The target is a TetR family transcriptional regulator from Actinomycetota.

Target sequence: MADGYHHGNLRAAVLEKAAEVIGREGPHALSLRSLAVGLGVSHTAPRHHFGSREGVLNALATEGFRELADRLRAGRESGGDFLDTGVEYVRFATDRPAHFDVMFTPGLLSADDEELNAARTAAFDELRTGVGSLAEEGREVEDAAAALVAGWSIVHGVATLALTGNLDRSGLRSLFEDGDLLAITRRSAGLLFGPRTPGSSGGDRIPESGSPRPE

Starting nanobody, numbered sequentially along the chain: EVQLVESGGGLVKPGGSLRLSCAASGFNLSYYSMAWFRQAPGKEREFVSAIRPSFSTEYARSVKGRFTISRDNAKNSLYLQMNSLRAEDTAVYYCAALYGYEDTRDEENYSYWGQGTLVTVSS

A model of the two together, with the target as the first chain:
């Protein structure tokens, strides 16, 4: 399919195709041969760029961690607060589901790939920097390490529940208006890291008026 | 095998309503943006509405306020509620699926398409 591919950058085309295969069939369906066939190129071309299936997966994960780090940094530098950081994590997961899956499936990746390890470290450094912003928001953080783990656990959990379909199958997504995952994320993380919520404690509290109230 | 099968088309009078359904199989719907496109006789296929994995929605200006897209990932289904139908809404409506983060309005980004269901709005 020559018309469907950017002819000037085979490396990027292979990664894009790999993400599509993983999104459709999971990472275990990936092979260098199937990527070459899908791109209409020599079966040795992906091997030249990546060496192996594992090399493709390492490159995909590296790309994912770099993009995540960039998004988290950009959001913070644009004035986003700690909850905005959490929302961006989940937005990344839904924008790049195949990347997200590979990034957090440790058996798929090389333990000693320098570029991957550097990218992973950069992404987690941005998460750690995000915890530091809580003090700037007037939030006391007595245990920064626990805050980091809790914050990450909430957003990673929401993303994973959504991408596996379990948030839907459990019926929990339907408890929220429109099922908007980013709104669900903000509300869930907000229970621990949200501003003291002037007015939100009574958000649904108007049961005393003469008008019928939602129950 | 990936399949998208639309249903719910038919004949309706101006001002009426229809609800279209699209049954999906063969892939994880949670990873896909889903969309409706339509093609009126003699015209190019055009974007109608899309809903992302996050459930964020988009609508063509001509249908906003009248049409509502929704998805039910547990049932692998996509829906389009069409209210206040007009003669210009007459078209074959197509369900489509897009993987990843791409422009949902660009039909060239969609990997899977249904065969379409005809909606006719006529007095």

Every structure and binding effect described here is a computational prediction, not a measurement.

## Trial 1: position 30

Ser30→Asn, in the binder's CDR1, is predicted to improve binding over the start. Both side chains rest against target Leu163, and binder framework residue Ala74 picks up a contact with target Arg169. The local contacts do not explain the gain, but this variant becomes the running best.

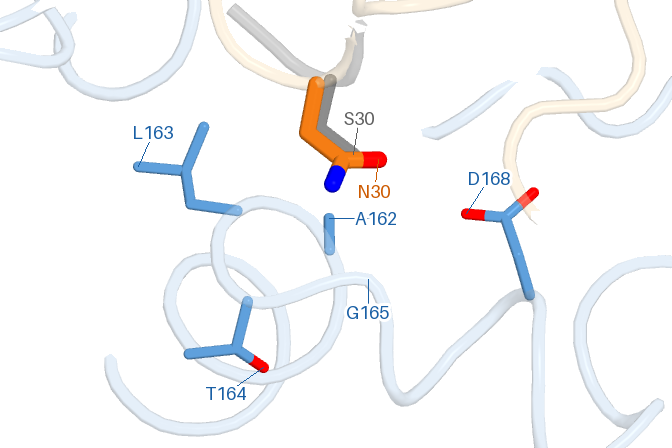
Ser30→Asn, with the old side chain in gray, the new one in orange and target residues, including Leu163 and Asp168, in blue. Dashes in these pictures mark polar contacts in a single prediction; the text follows the consensus of the predictions, so the two can differ.

## Trial 2: position 101

Tyr101→Pro in CDR3 leaves predicted binding about the same. Proline lies against target Asp95 and Arg96 just as tyrosine does, suggesting that this patch does not need a large aromatic ring. The running best keeps Tyr101.

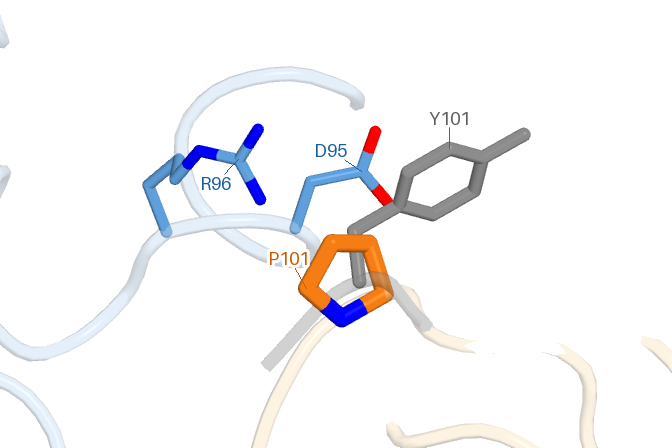
Tyr101→Pro beside target Asp95 and Arg96.

## Trial 3: position 112

Tyr112→Arg in CDR3 is predicted to impair binding severely. The tyrosine leans on target Arg24 and hydrogen-bonds to it, whereas the variant cannot be placed reliably on the target. Repulsion between two positively charged arginines is a plausible cause. The mutation is dropped.

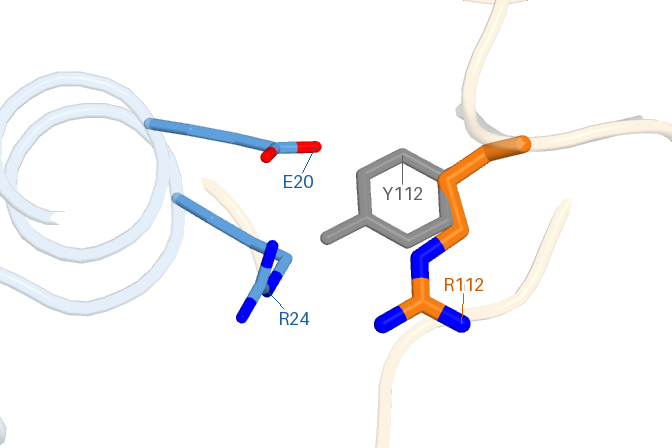
Tyr112→Arg with target Glu20 and Arg24.

## Trial 4: position 99

With Tyr99→Phe in CDR3, the modelled interface is about as good as before. Removing the hydroxyl costs a hydrogen bond to the backbone of target Ala98, but the ring still covers target Ala19, Glu20, Gly23 and Pro97. That bond therefore seems dispensable. The running best is unchanged.

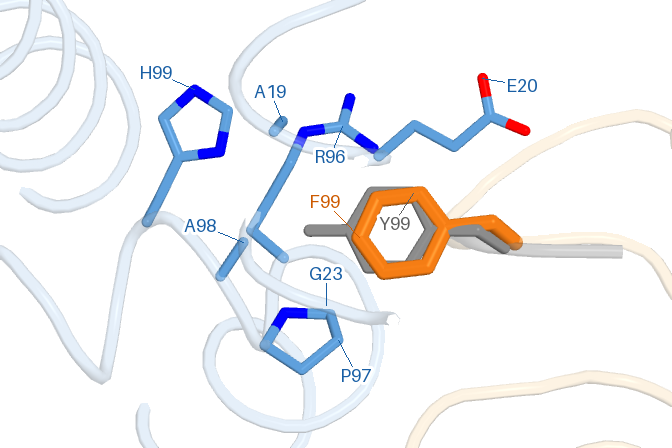
Tyr99→Phe among target Ala19, Glu20, Gly23, Pro97 and Ala98.

## Trial 5: positions 28, 99 and 101

Asn28→Arg in CDR1, together with Tyr99→Leu and Tyr101→Pro in CDR3, is predicted to boost binding. Binder Asn28 only grazes the target in the running best. The longer, charged arginine forms a salt bridge with target Asp101 and hydrogen-bonds to the backbone of target Ile22 and Gly23, near the end of a helix. Binder Leu99 keeps just part of the tyrosine's footprint, target Gly23 and Pro97, while binder Pro101 stays against target Asp95 and Arg96.

Elsewhere, binder Asn30 gains hydrogen bonds to the backbone of target Ala162 and Leu163, and binder Asn73 gains one to target Asp168. The arginine is a tempting explanation, but this trial cannot apportion credit. All three mutations enter the running best.

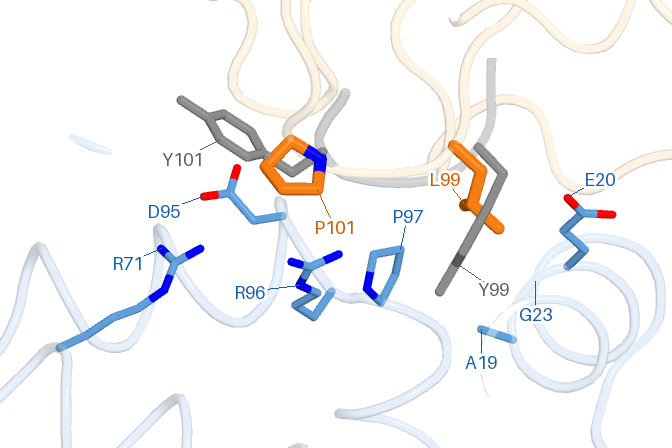
Tyr99→Leu and Tyr101→Pro with target Gly23, Asp95, Arg96 and Pro97.

## Trial 6: position 30

The reversion Asn30→Ser makes little difference to predicted binding. Asparagine hydrogen-bonds to the backbone of target Ala162 and Leu163; serine keeps the bond to Leu163 and also nestles against that residue. Either small polar side chain appears adequate in this background, so the advantage in trial 1 may depend on context. Asn30 stays.

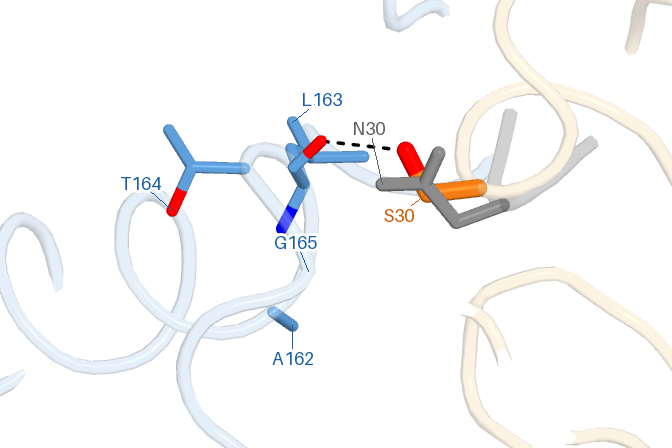
Asn30→Ser beside target Ala162 through Gly165.

## Trial 7: position 31

Tyr31→Phe in CDR1 is predicted to be roughly neutral. Both rings sit against target Gly23, Pro97 and Leu163, a largely nonpolar patch where the ring probably matters more than the hydroxyl. The running best retains Tyr31.

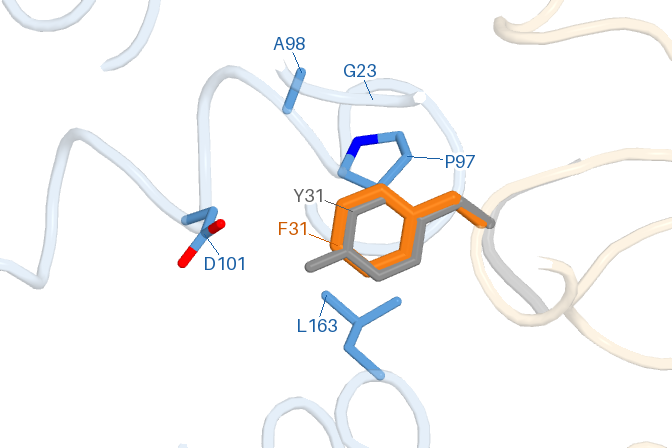
Tyr31→Phe with target Gly23, Pro97, Asp101 and Leu163.

## Trial 8: position 28

With Arg28→Gln, the modelled interface deteriorates sharply. The salt bridge to target Asp101 and the hydrogen bonds to target Ile22 and Gly23 give way to a main-chain bond with target Arg24. The nanobody shifts, and its Asn30 loses its bonds to the target backbone. Glutamine is polar but shorter and uncharged, which suggests that arginine's reach and charge both help anchor this loop. Arg28 is kept.

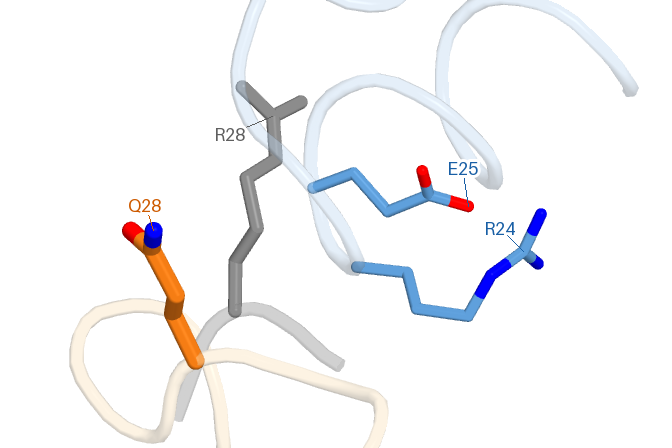
Arg28→Gln near target Arg24 and Glu25, with the old binder superimposed on the new pose.

## Trial 9: position 29

Leu29→Phe in CDR1 is predicted to improve binding. Neither side chain makes a lasting contact with the target, but the neighbours rearrange. Binder Arg28 settles against target Gly23 and Arg24 and now bonds to Gly23 through its own backbone, while binder Asn30 loses its bonds to target Ala162 and Leu163.

Position 29 commonly points into the nanobody's core, so phenylalanine may help by shaping CDR1 from within, although the contacts do not establish this. Phe29 joins the running best.

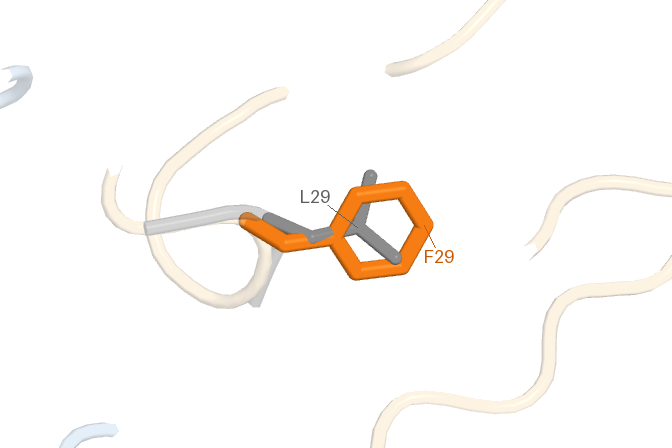
Leu29→Phe, with no target residue near enough to be drawn.

## Trial 10: position 32

Tyr32→Ala in CDR1 is predicted to diminish binding greatly. Tyrosine lies over target Gly23 and hydrogen-bonds to the backbone of target Arg24. Alanine does neither, and binder Leu99 also loses touch with target Pro97. Glycine leaves the helix surface open to a large ring, and a methyl group is probably too small to fill that space. Tyr32 remains.

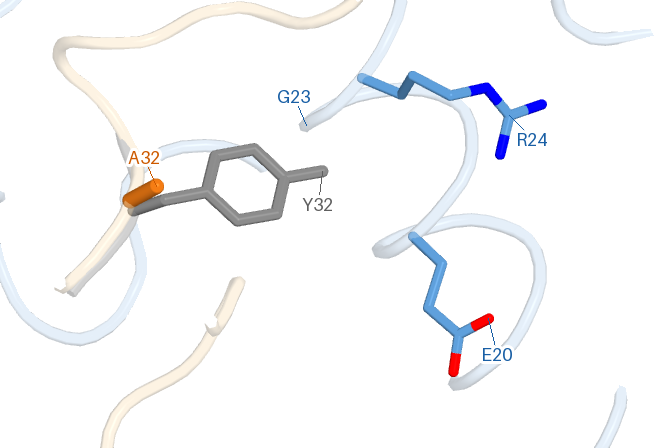
Tyr32→Ala opposite target Glu20, Gly23 and Arg24.

## Trial 11: positions 28, 31 and 54

Combining Arg28→Tyr and Tyr31→Ser in CDR1 with Ser54→Ile in CDR2 is predicted to impair binding heavily. In the running best, Arg28 and Tyr31 both engage target Asp101, Tyr31 also covers the patch around target Pro97, and Ser54 pairs backbone to backbone with target Leu181. The variant has no dependable binding orientation. Losing both the charge and the ring contacts could account for that, but the individual effects cannot be separated. None of these mutations is carried forward.

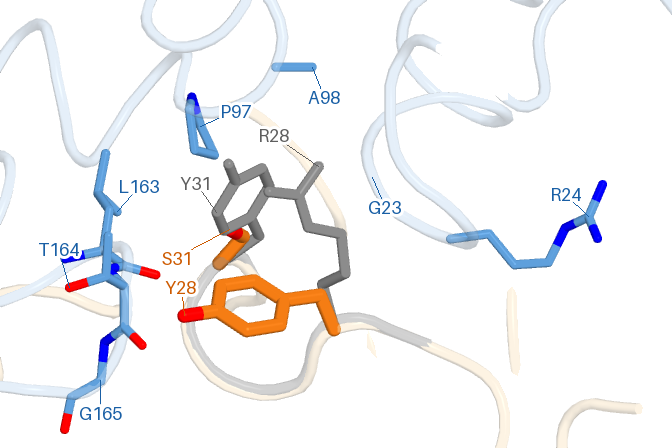
Arg28→Tyr and Tyr31→Ser near target Gly23, Arg24, Pro97 and Leu163, with the variant overlaid on the earlier design's pose.

## Trial 12: position 112

Predicted binding holds about steady with Tyr112→Val. By now the tyrosine only brushes target Arg24, and valine makes no persistent contact. The ring seems unnecessary here, which fits the idea that the incoming charge causes the trouble in trial 3. The running best stands.

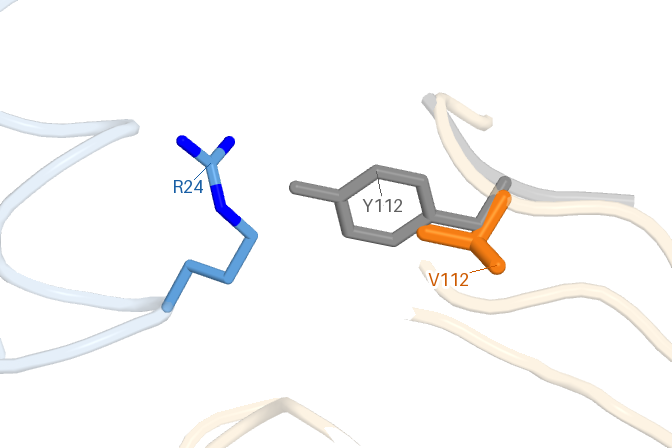
Tyr112→Val next to target Arg24.

## Trial 13: position 26

Gly26→Gln in CDR1 has little predicted effect on binding. Both residues merely skim target Arg24, so this position appears to have room for a side chain without benefiting from it. Gly26 is retained.

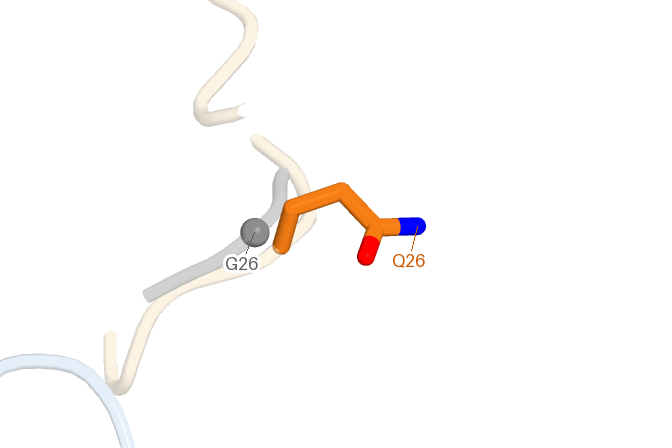
Gly26→Gln, with no target residue within drawing range.

## Trial 14: position 105

After Arg105→Glu in CDR3, the modelled interface is essentially unchanged. Neither residue touches the target consistently, which probably explains why even a charge reversal is tolerated. The mutation is not adopted.

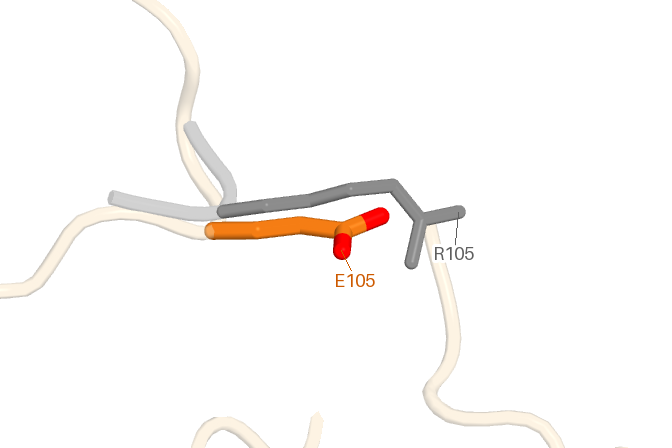
Arg105→Glu, with no target residue close enough to show.

## Trial 15: position 112

Tyr112→Asn is predicted to leave binding much as it is. The marginal contact with target Arg24 disappears, as does the contact between binder Tyr31 and target Ala98. Smaller uncharged residues, polar or nonpolar, thus seem acceptable here. The running best keeps Tyr112.

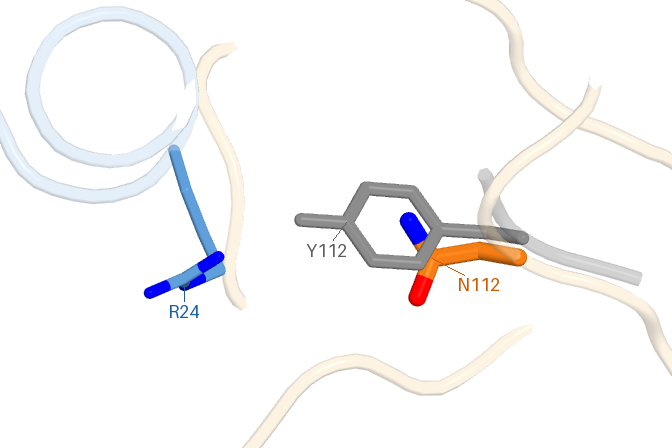
Tyr112→Asn beside target Arg24.

## Trial 16: positions 31, 53 and 102

With Tyr31→Leu in CDR1, Pro53→Trp in CDR2 and Glu102→Gln in CDR3, the modelled interface deteriorates badly. Binder Leu31 still meets target Pro97 and Leu163, but lacks tyrosine's contacts with target Gly23 and Ala98 and its hydrogen bond to target Asp101. Binder position 102 loses only a glancing contact with target Arg96.

Where binder Pro53 rests on target Thr94, tryptophan also reaches target Ala93, Pro97, Ala162 and Leu181, so a wider footprint at one position is no guarantee of a gain. Its bulk may crowd the site, or the missing ring at binder position 31 may dominate; the trial does not isolate either. All three are discarded.

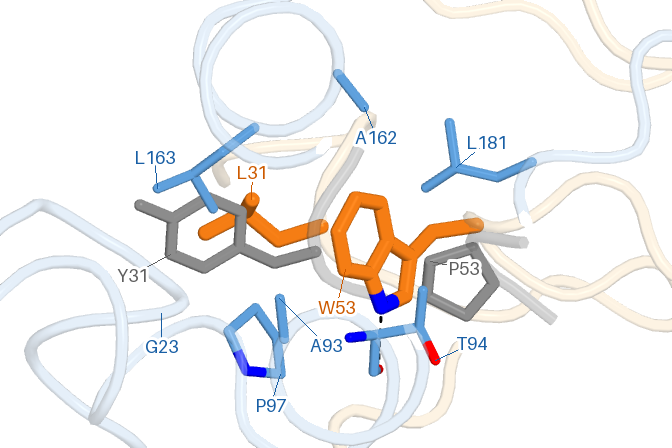
Pro53→Trp and Tyr31→Leu among target Thr94, Pro97, Leu163 and Leu181.

## Trial 17: position 28

Arg28→Phe is predicted to diminish binding drastically. Arginine supplies the salt bridge to target Asp101 and a hydrogen bond to the backbone of target Ile22, while the variant yields no trustworthy placement. A phenyl ring can make neither interaction, so size alone is apparently no substitute. Arg28 stays.

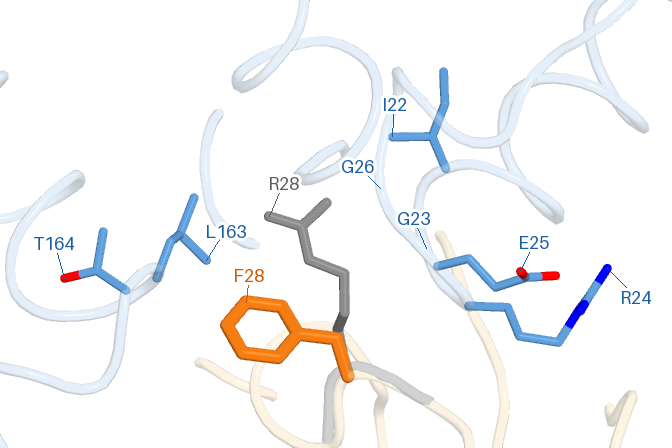
Arg28→Phe near target Ile22, Gly23 and Arg24, with the variant superimposed on the earlier design's pose.

## Trial 18: position 101

Pro101→Arg brings no appreciable change in predicted binding. Proline sits against target Asp95 and Arg96, whereas arginine hardly reaches them and forms no salt bridge with the aspartate. Together with trial 2, this suggests a permissive position. Pro101 is kept.

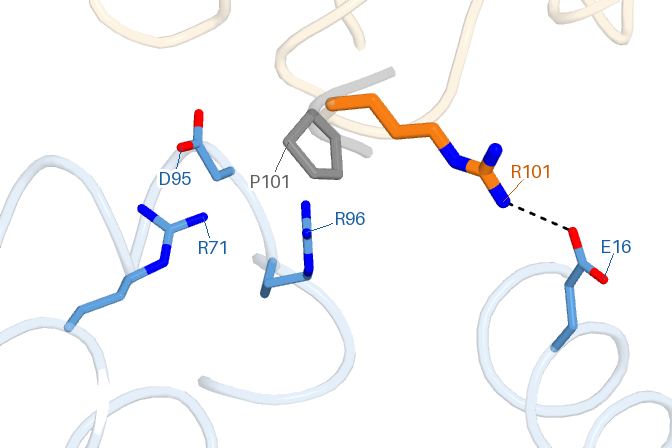
Pro101→Arg with target Glu16, Arg71, Asp95 and Arg96.

## The overall best

The best design is the one from trial 9, carrying Asn28→Arg, Leu29→Phe, Ser30→Asn, Tyr99→Leu and Tyr101→Pro. It is predicted to bind far better than the start, and its interface is modelled with confidence.

Final sequence: EVQLVESGGGLVKPGGSLRLSCAASGFRFNYYSMAWFRQAPGKEREFVSAIRPSFSTEYARSVKGRFTISRDNAKNSLYLQMNSLRAEDTAVYYCAALLGPEDTRDEENYSYWGQGTLVTVSS

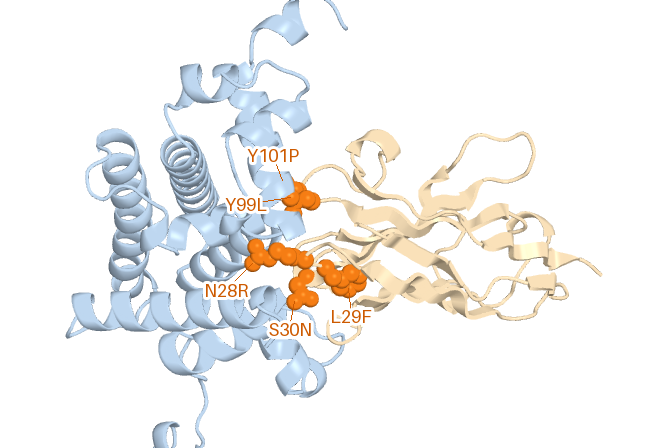
The whole final complex, with the target in pale blue, the binder in pale orange and side chains that differ from the start as orange spheres.

## What this target wants

The predictions favor an interface carried by CDR1. Binder position 28 does best with arginine, which links target Asp101 to the helix backbone around target Ile22. An aromatic ring at binder position 31 suits the patch formed by target Gly23, Pro97 and Leu163, and tyrosine at binder position 32 covers target Gly23 while bonding to the adjacent backbone. Phenylalanine is preferred over leucine at binder position 29, probably as internal support, with a small polar residue at 30.

Around this core, binder Pro53, Ser54 and Phe55 engage target Thr94, Arg173, Gly179 and Leu181, partly through backbone hydrogen bonds, and binder Asn73 bonds to target Asp168, though none of these positions is tested alone. Binder position 99 accepts an aromatic or aliphatic side chain against target Pro97, and binder positions 26, 101 and 105 tolerate the substitutions tried.

On the binder, the predictions argue against replacing Arg28 with a neutral residue, trimming Tyr32 to alanine, or combining Leu31, Trp53 and Gln102. They also favor an uncharged residue over arginine at binder position 112, beside target Arg24.